A phenylalanine, flanked by a tyrosine and acidic residues, lay in the middle of the largely helical site on the target, the FAD assembly factor SdhE from Listeriaceae. An 84-residue minibinder faced this site with its second and third helices. All structures and binding effects described here were predicted by computation, and none was measured.

Target sequence: MTDLEKMDERQKMMLWHMRDDYVHFRNLNDLTPSLYLLFDQLTDPQECLFSKYEKFTGKEKIQIIRAFTNWALEQEEME

Starting binder: SPSSKIVEKFLKKVENGEVTERDVVVVLKVVYEENEDKMSEEAKKLLEELVLLMMAILSGEEEKKKKLIVEYANKMIELMKVLA

A model of the two together, with the target as the first chain:
């Protein structure tokens, strides 16, 4: 069962926000800045995405990040 | 330089076991932004490896994070030597 299949609707909404932001960054930037810009939002207390992300438990966060990274690697065709 | 300073600070946190997820993101950001215009093919390959390690660190369980952070630090040192 994939991480996406295990996640609840709150986690899926968070994942969709992260994917949307990544696609936006990727349209404007190379891979490296696109990724660190997204993760900067998740770790910066001034960002809206930070406050949404911080409400999840550690286990929930790992599922979200792993689902995001698997998806992003597929988009970029990275190993 | 900003890159040398942030990397030195990051390495000290690795030694002390004090690295956060934000530290991992920020060190890459600072190094990339300062050196974007002088990335050789070797540097680009090291950056790709650093990005993969960053993603593994952020998606990994606590036990795996310490090992991955050390690998990330070593790869960052390699990148700094190439950029020098």
């Amino acid at each position: 069962m994939t991480d996406l299949e295990k996640m609840d609707e709150r986690q899926k909404m968070m994942l969709w926000h992260m994917r949307d932001d990544y696609v936006h960054f990727r349209n404007l930037n190379d891979l490296t800045p696109s990724l660190y810009l997204l993760f900067d939002q998740l770790t910066d207390p001034q960002e809206c995405l930070f406050s949404k992300y911080e409400k999840f438990t550690g286990k929930e966060k790992i599922q979200i990040i792993r689902a995001f990274t698997n998806w992003a690697l597929e988009q970029e065709e990275m190993e | 330089s900003p890159s040398s300073k942030i990397v030195e600070k990051f390495l000290k946190k690795v030694e002390n076991g004090e690295v956060t997820e934000r530290d991992v993101v920020v060190v890459l950001k600072v190094v990339y932004e300062e050196n974007e215009d002088k990335m050789s093919e070797e540097a680009k390959k090291l950056l790709e490896e650093l990005v993969l390690l960053m993603m593994a660190i952020l998606s990994g369980e606590e036990e795996k994070k310490k090992k991955l952070i050390v690998e990330y630090a070593n790869k960052m040192i390699e990148l700094m030597k190439v950029l020098a």

Each mutant was made from, and compared with, the best binder so far, called the template. The starting design was the first template.

## Mutant 1: L52H

Binder L52, in helix 3, rested against target M78. With histidine there, the mutant was predicted to bind less strongly than the template. H52 touched target L73 instead, and a polar ring may have suited these hydrophobic neighbors less well than leucine.

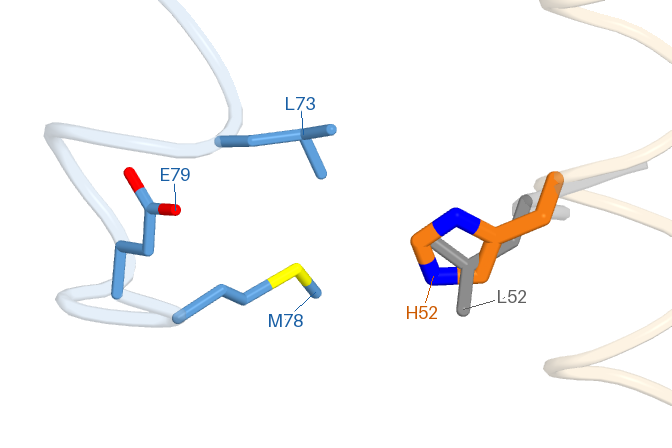
L52H near target L73, M78 and E79, with the old side chain in gray, the new one in orange and target residues in blue. Each close-up shows one of several predicted models, with close polar atoms joined by dashes; the text follows the consensus of the predictions, so the two can differ.

## Mutant 2: R22K

Binder R22, in helix 2, formed a salt bridge with target D40, hydrogen-bonded to T43 and lay against T43 and D44. The R22K change badly hurt predicted binding. The mutant could not be placed reliably on the target. Lysine kept the charge, so arginine's reach or its branched hydrogen-bonding group probably mattered.

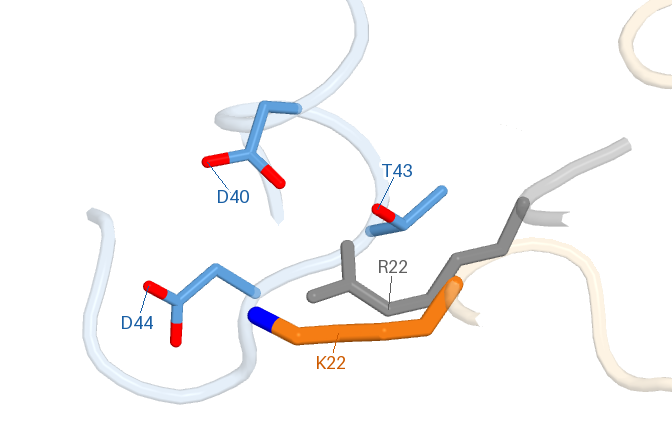
R22K with target D40, T43 and D44.

## Mutant 3: V25A

Binder V25, a turn further along helix 2, nestled against target Y36, F39 and D40. V25A was a large loss for modelled binding. No dependable arrangement of the complex emerged, but alanine plausibly left empty a space that valine had fitted.

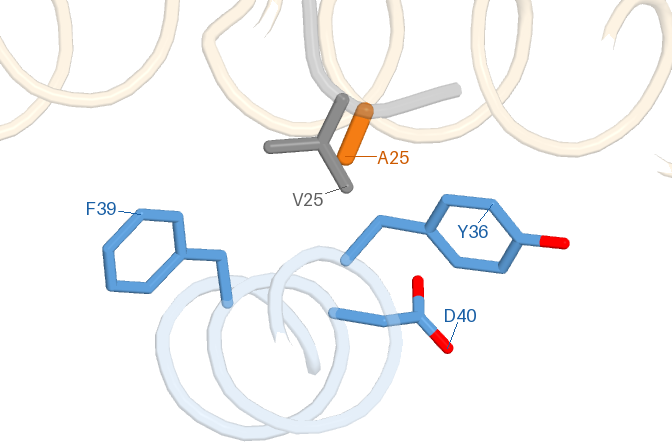
V25A with target Y36, F39 and D40.

## Mutant 4: L52F

Phenylalanine replaced binder L52, the neighbor of target M78. Compared with the template, L52F was predicted to reduce affinity. Like histidine, F52 contacted target L73 instead. Since polar and nonpolar rings both fell short, shape seemed a likelier cause than polarity alone.

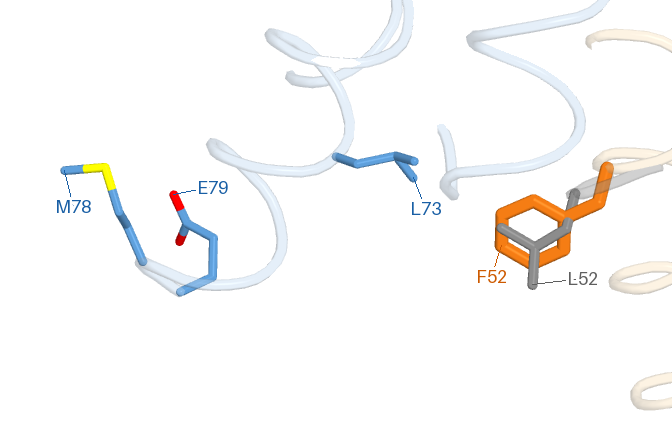
L52F with target L73, M78 and E79.

## Mutant 5: V51A

Binder V51, in helix 3, touched target T32 and L35. After V51A, computed affinity improved. A51 kept only the T32 contact, while binder R22 gained a salt bridge with target D44 and binder M54 reached target Y36. The smaller side chain may have let the helices settle more favorably. V51A entered the template.

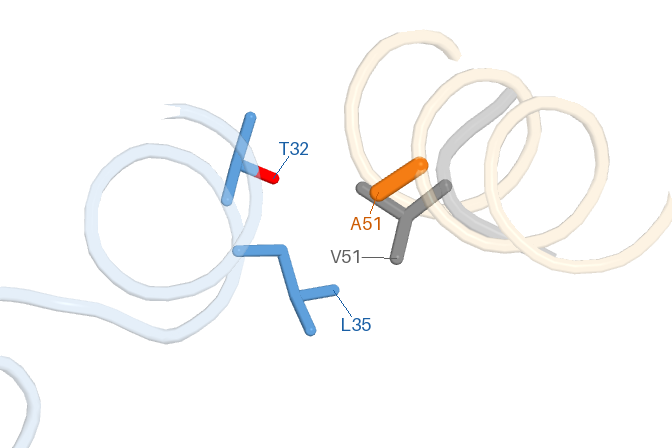
V51A with target T32 and L35.

## Mutant 6: G60S

Binder G60, in the loop after helix 3, only grazed target I62. Set against the template, G60S was a far stronger predicted binder. Serine also just grazed I62, so the contacts did not explain the gain, although a less flexible loop was one possibility. G60S was carried forward with V51A.

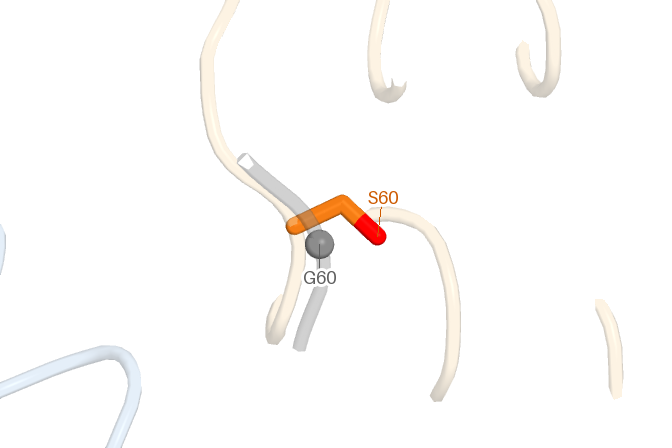
G60S, with no target residue near enough to be drawn.

## Mutant 7: Y32L

Binder Y32, in helix 2, lay across target T32, P33 and Y36. With leucine in its place, the mutant was expected to bind far less strongly than the template. L32 kept those partners, but binder V25 lost target Y36 and binder L28 lost target T32. Binder R22 and K29 gained contacts with target T43 and D40, respectively, so leucine may have nudged the whole helix into a poorer fit.

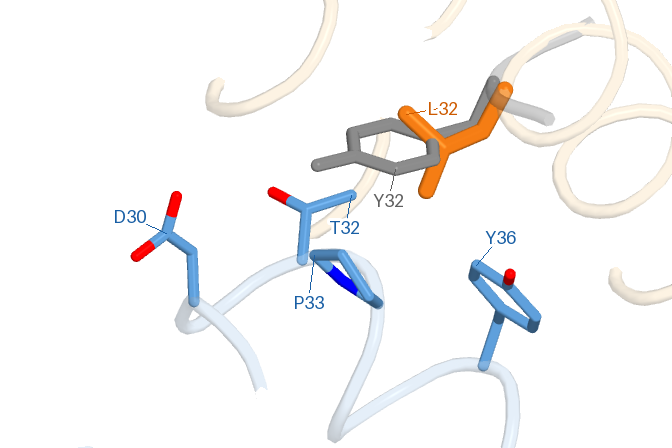
Y32L with target D30, T32, P33 and Y36.

## Mutant 8: L47N

Binder L47, in helix 3, made only glancing contact with target T32. The L47N change was about neutral for predicted binding. Asparagine brushed T32 just as lightly, suggesting that this peripheral position contributed little. The template kept leucine.

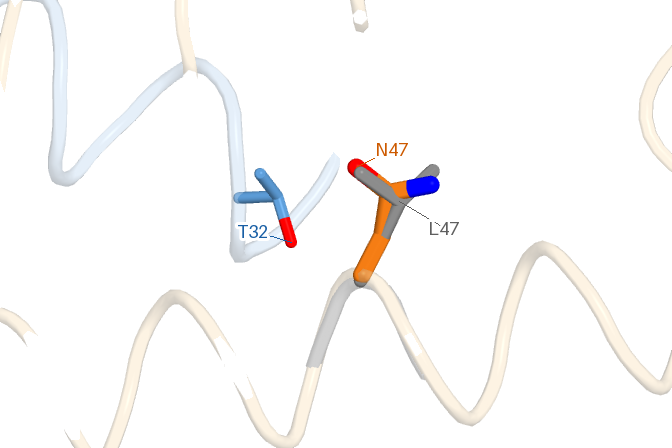
L47N with target T32.

## Mutant 9: L58K

Binder L58, in helix 3, leaned on target F39. L58K was a heavy loss for computed binding. Lysine touched target F39, L42, Y53 and I65, probably burying a charge among largely nonpolar side chains. Despite some new contacts elsewhere, binder E33 also let go of target Y36, and binder M55 of target L73.

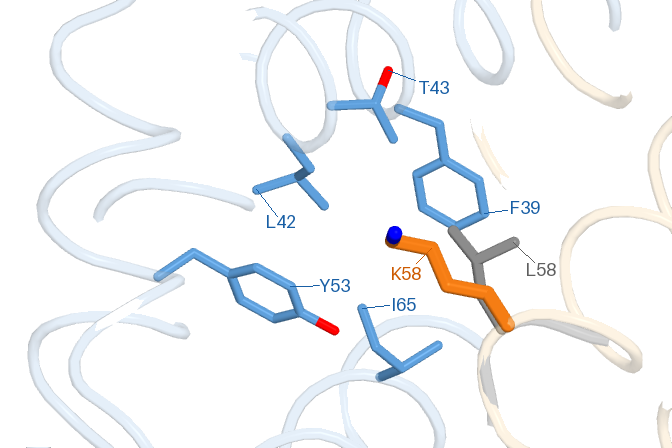
L58K with target F39, L42, T43, Y53 and I65.

## Mutant 10: Y32G

Glycine removed the binder Y32 side chain that had covered target T32, P33 and Y36. Relative to the template, Y32G was predicted to enhance affinity.

G32 scarcely reached target Y36. Binder R22 gained hydrogen bonds to target T43 and the D40 backbone, and binder L28 moved from target T32 to Y36. That tyrosine lost its contact with binder V25 and its hydrogen bond with binder E33. Removing the side chain may have allowed helix 2 a seating that neither tyrosine nor leucine permitted. Y32G joined V51A/G60S in the template.

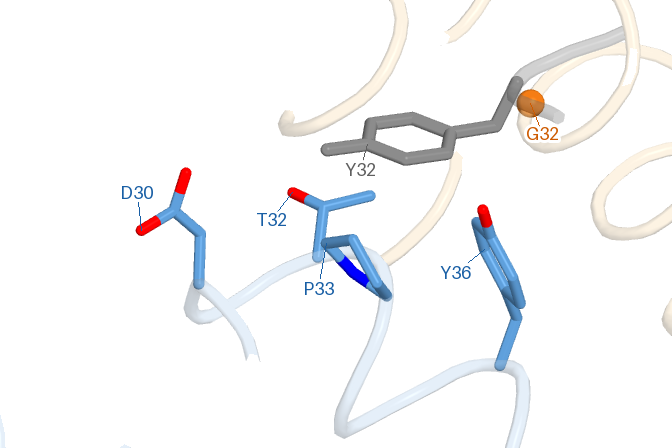
Y32G with target D30, T32, P33 and Y36.

## Mutant 11: V25M

Binder V25 now sat against target F39 and D40. After V25M, modelled affinity was sharply reduced. Methionine touched only F39, and binder R22 lost its salt bridges with target D40 and D44 and its hydrogen bond to the D40 backbone. The longer side chain probably displaced the nearby arginine from its partners.

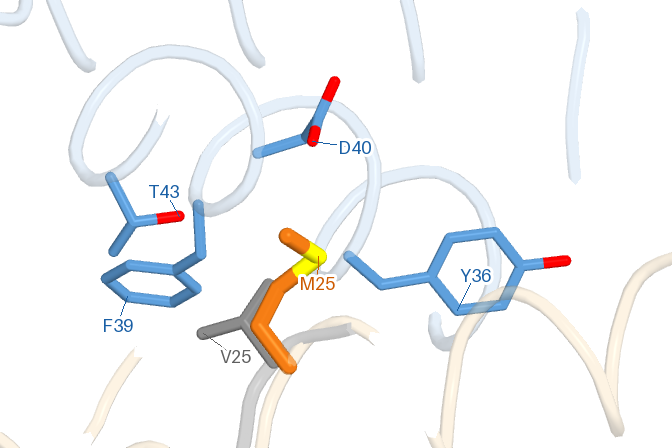
V25M with target Y36, F39, D40 and T43.

## Mutant 12: K29I

Binder K29, in helix 2, lay along target Y36 and D40 and formed a salt bridge with the latter. Next to the template, K29I was a far weaker predicted binder. Isoleucine still touched both residues, and binder M54 gained contact with target Y36, but the salt bridge was gone. That missing charge pair was the likely cost.

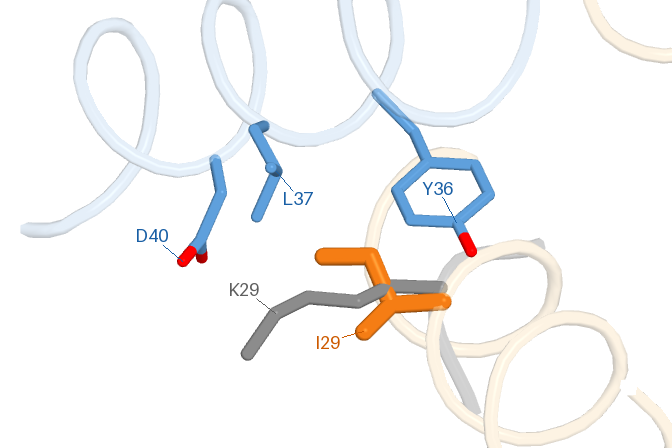
K29I with target Y36, L37 and D40.

## Mutant 13: R22L

In this template, binder R22 formed salt bridges with target D40 and D44 and hydrogen bonds with T43 and the D40 backbone. The R22L change severely hurt computed binding. The mutant's position on the target was too uncertain to assign contacts. Leucine's side chain could offer none of those polar interactions, which presumably explained the drop.

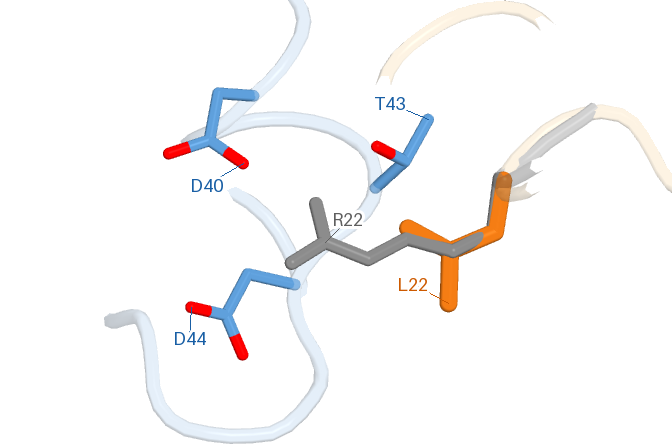
R22L, laid onto the earlier design's pose, with target D40, T43 and D44.

## Mutant 14: K29R

Arginine replaced binder K29, which touched target Y36 and paired with D40. K29R was roughly neutral for modelled binding. R29 preserved the packing and the salt bridge, although binder E61 lost touch with target I62. Read alongside K29I, this suggested that either long, positive side chain could serve. Lysine stayed in the template.

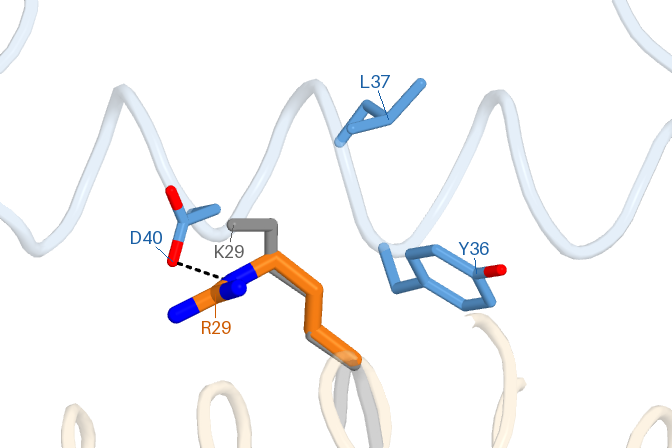
K29R with target Y36, L37 and D40.

## Mutant 15: V25H

Histidine took the place of binder V25 against target F39 and D40. Compared with the template, V25H was predicted to reduce affinity greatly. H25 touched target F39, D40 and T43 and hydrogen-bonded to the last two. However, binder R22 lost its bonds to target D40 and its packing against D44, while gaining a hydrogen bond to the T43 backbone. The new contacts apparently did not make up for disturbing the arginine.

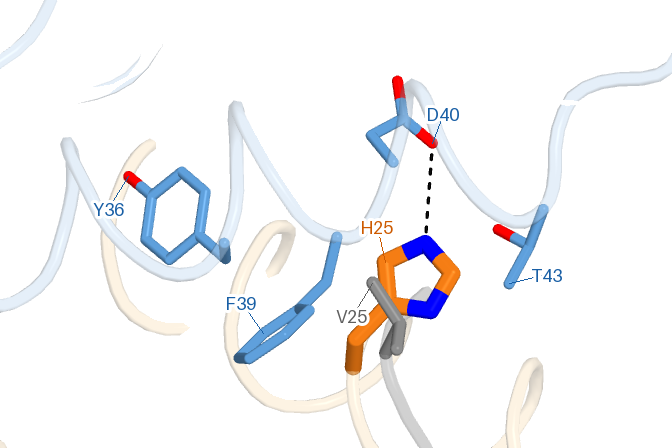
V25H with target Y36, F39, D40 and T43.

## Mutant 16: L28A

Binder L28, in helix 2, pressed against target Y36. With alanine there, the mutant was computed to bind much less strongly than the template. A28 still touched Y36, but that tyrosine now hydrogen-bonded to the backbone of binder L47 and A51 and left binder E33. Leucine's bulk may have held the ring in a more favorable place.

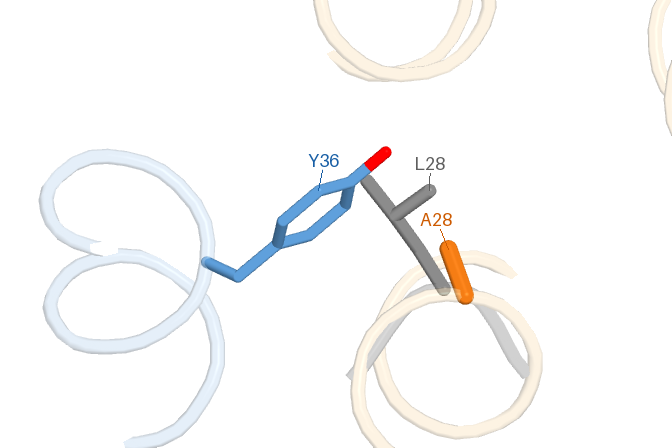
L28A with target Y36.

## Mutant 17: E61V

Binder E61, in the loop after helix 3, rested on target I62. After E61V, predicted affinity fell steeply. The complex could not be modelled with confidence, so contacts gave no explanation. Valine may have strained the loop, or removed a useful charge near target K59.

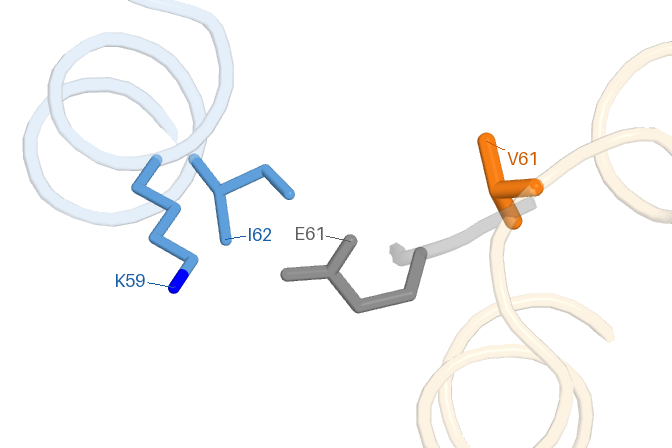
E61V, laid onto the earlier design's pose, with target K59 and I62.

## Mutant 18: V25L

Leucine added one carbon to binder V25, beside target F39 and D40. Set against the template, V25L was a much weaker modelled binder. L25 also reached target Y36 and T43, but binder R22 lost its hold on target D44 and its hydrogen bond to the D40 backbone. As with methionine and histidine, extra bulk seemed to come at the arginine's expense.

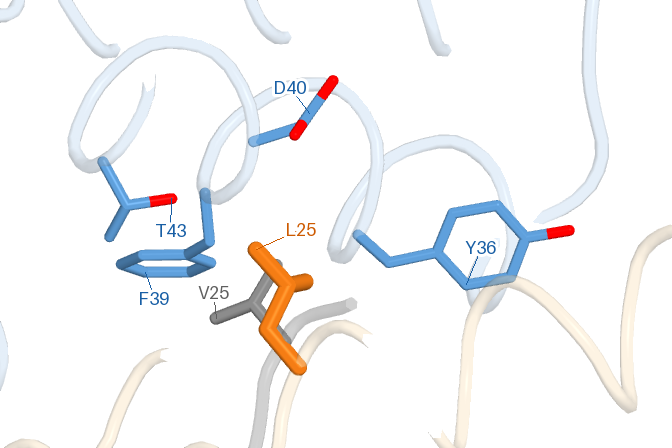
V25L with target Y36, F39, D40 and T43.

## The best design and what the target favored

The best design of the series was Y32G/V51A/G60S, predicted to bind far more strongly than the start, with a confidently modelled interface.

Final binder: SPSSKIVEKFLKKVENGEVTERDVVVVLKVVGEENEDKMSEEAKKLLEELALLMMAILSSEEEKKKKLIVEYANKMIELMKVLA

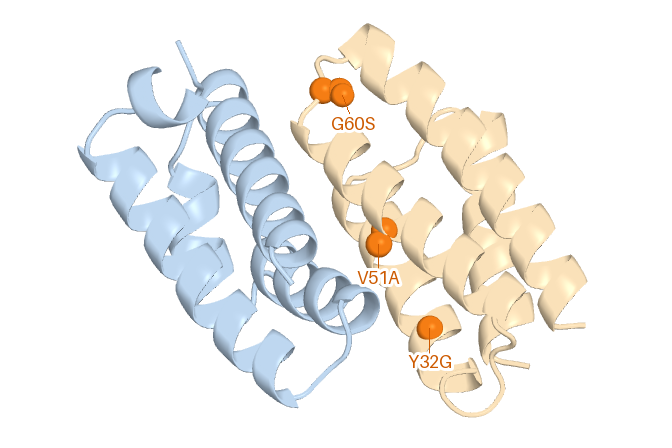
The whole final complex, with the target in pale blue, the binder in pale orange and the side chains that differ from the start as orange spheres.

The predictions favored positive side chains on binder helix 2, facing the target's acidic patch. Position 22 called for arginine to engage target D40, T43 and D44, whereas position 29 accepted lysine or arginine opposite D40. Between them, valine fitted position 25 better than any smaller or larger residue tried, and leucine at 28 supported target Y36.

On helix 3, the favored surface was mostly hydrophobic. Binder M54, M55 and L58 gathered around target F39, although the methionines were never varied, and leucine outperformed both rings at 52. Glycine at 32 and alanine at 51 were preferred to larger residues, while the loop did best with serine at 60 and glutamate at 61. Position 47 tolerated a polar residue.

The predictions argued against a positive charge at binder position 58, nonpolar replacements at 22 or 29, trimming at 25 or 28, and bulk at 25 that unsettled R22, even when it added contacts.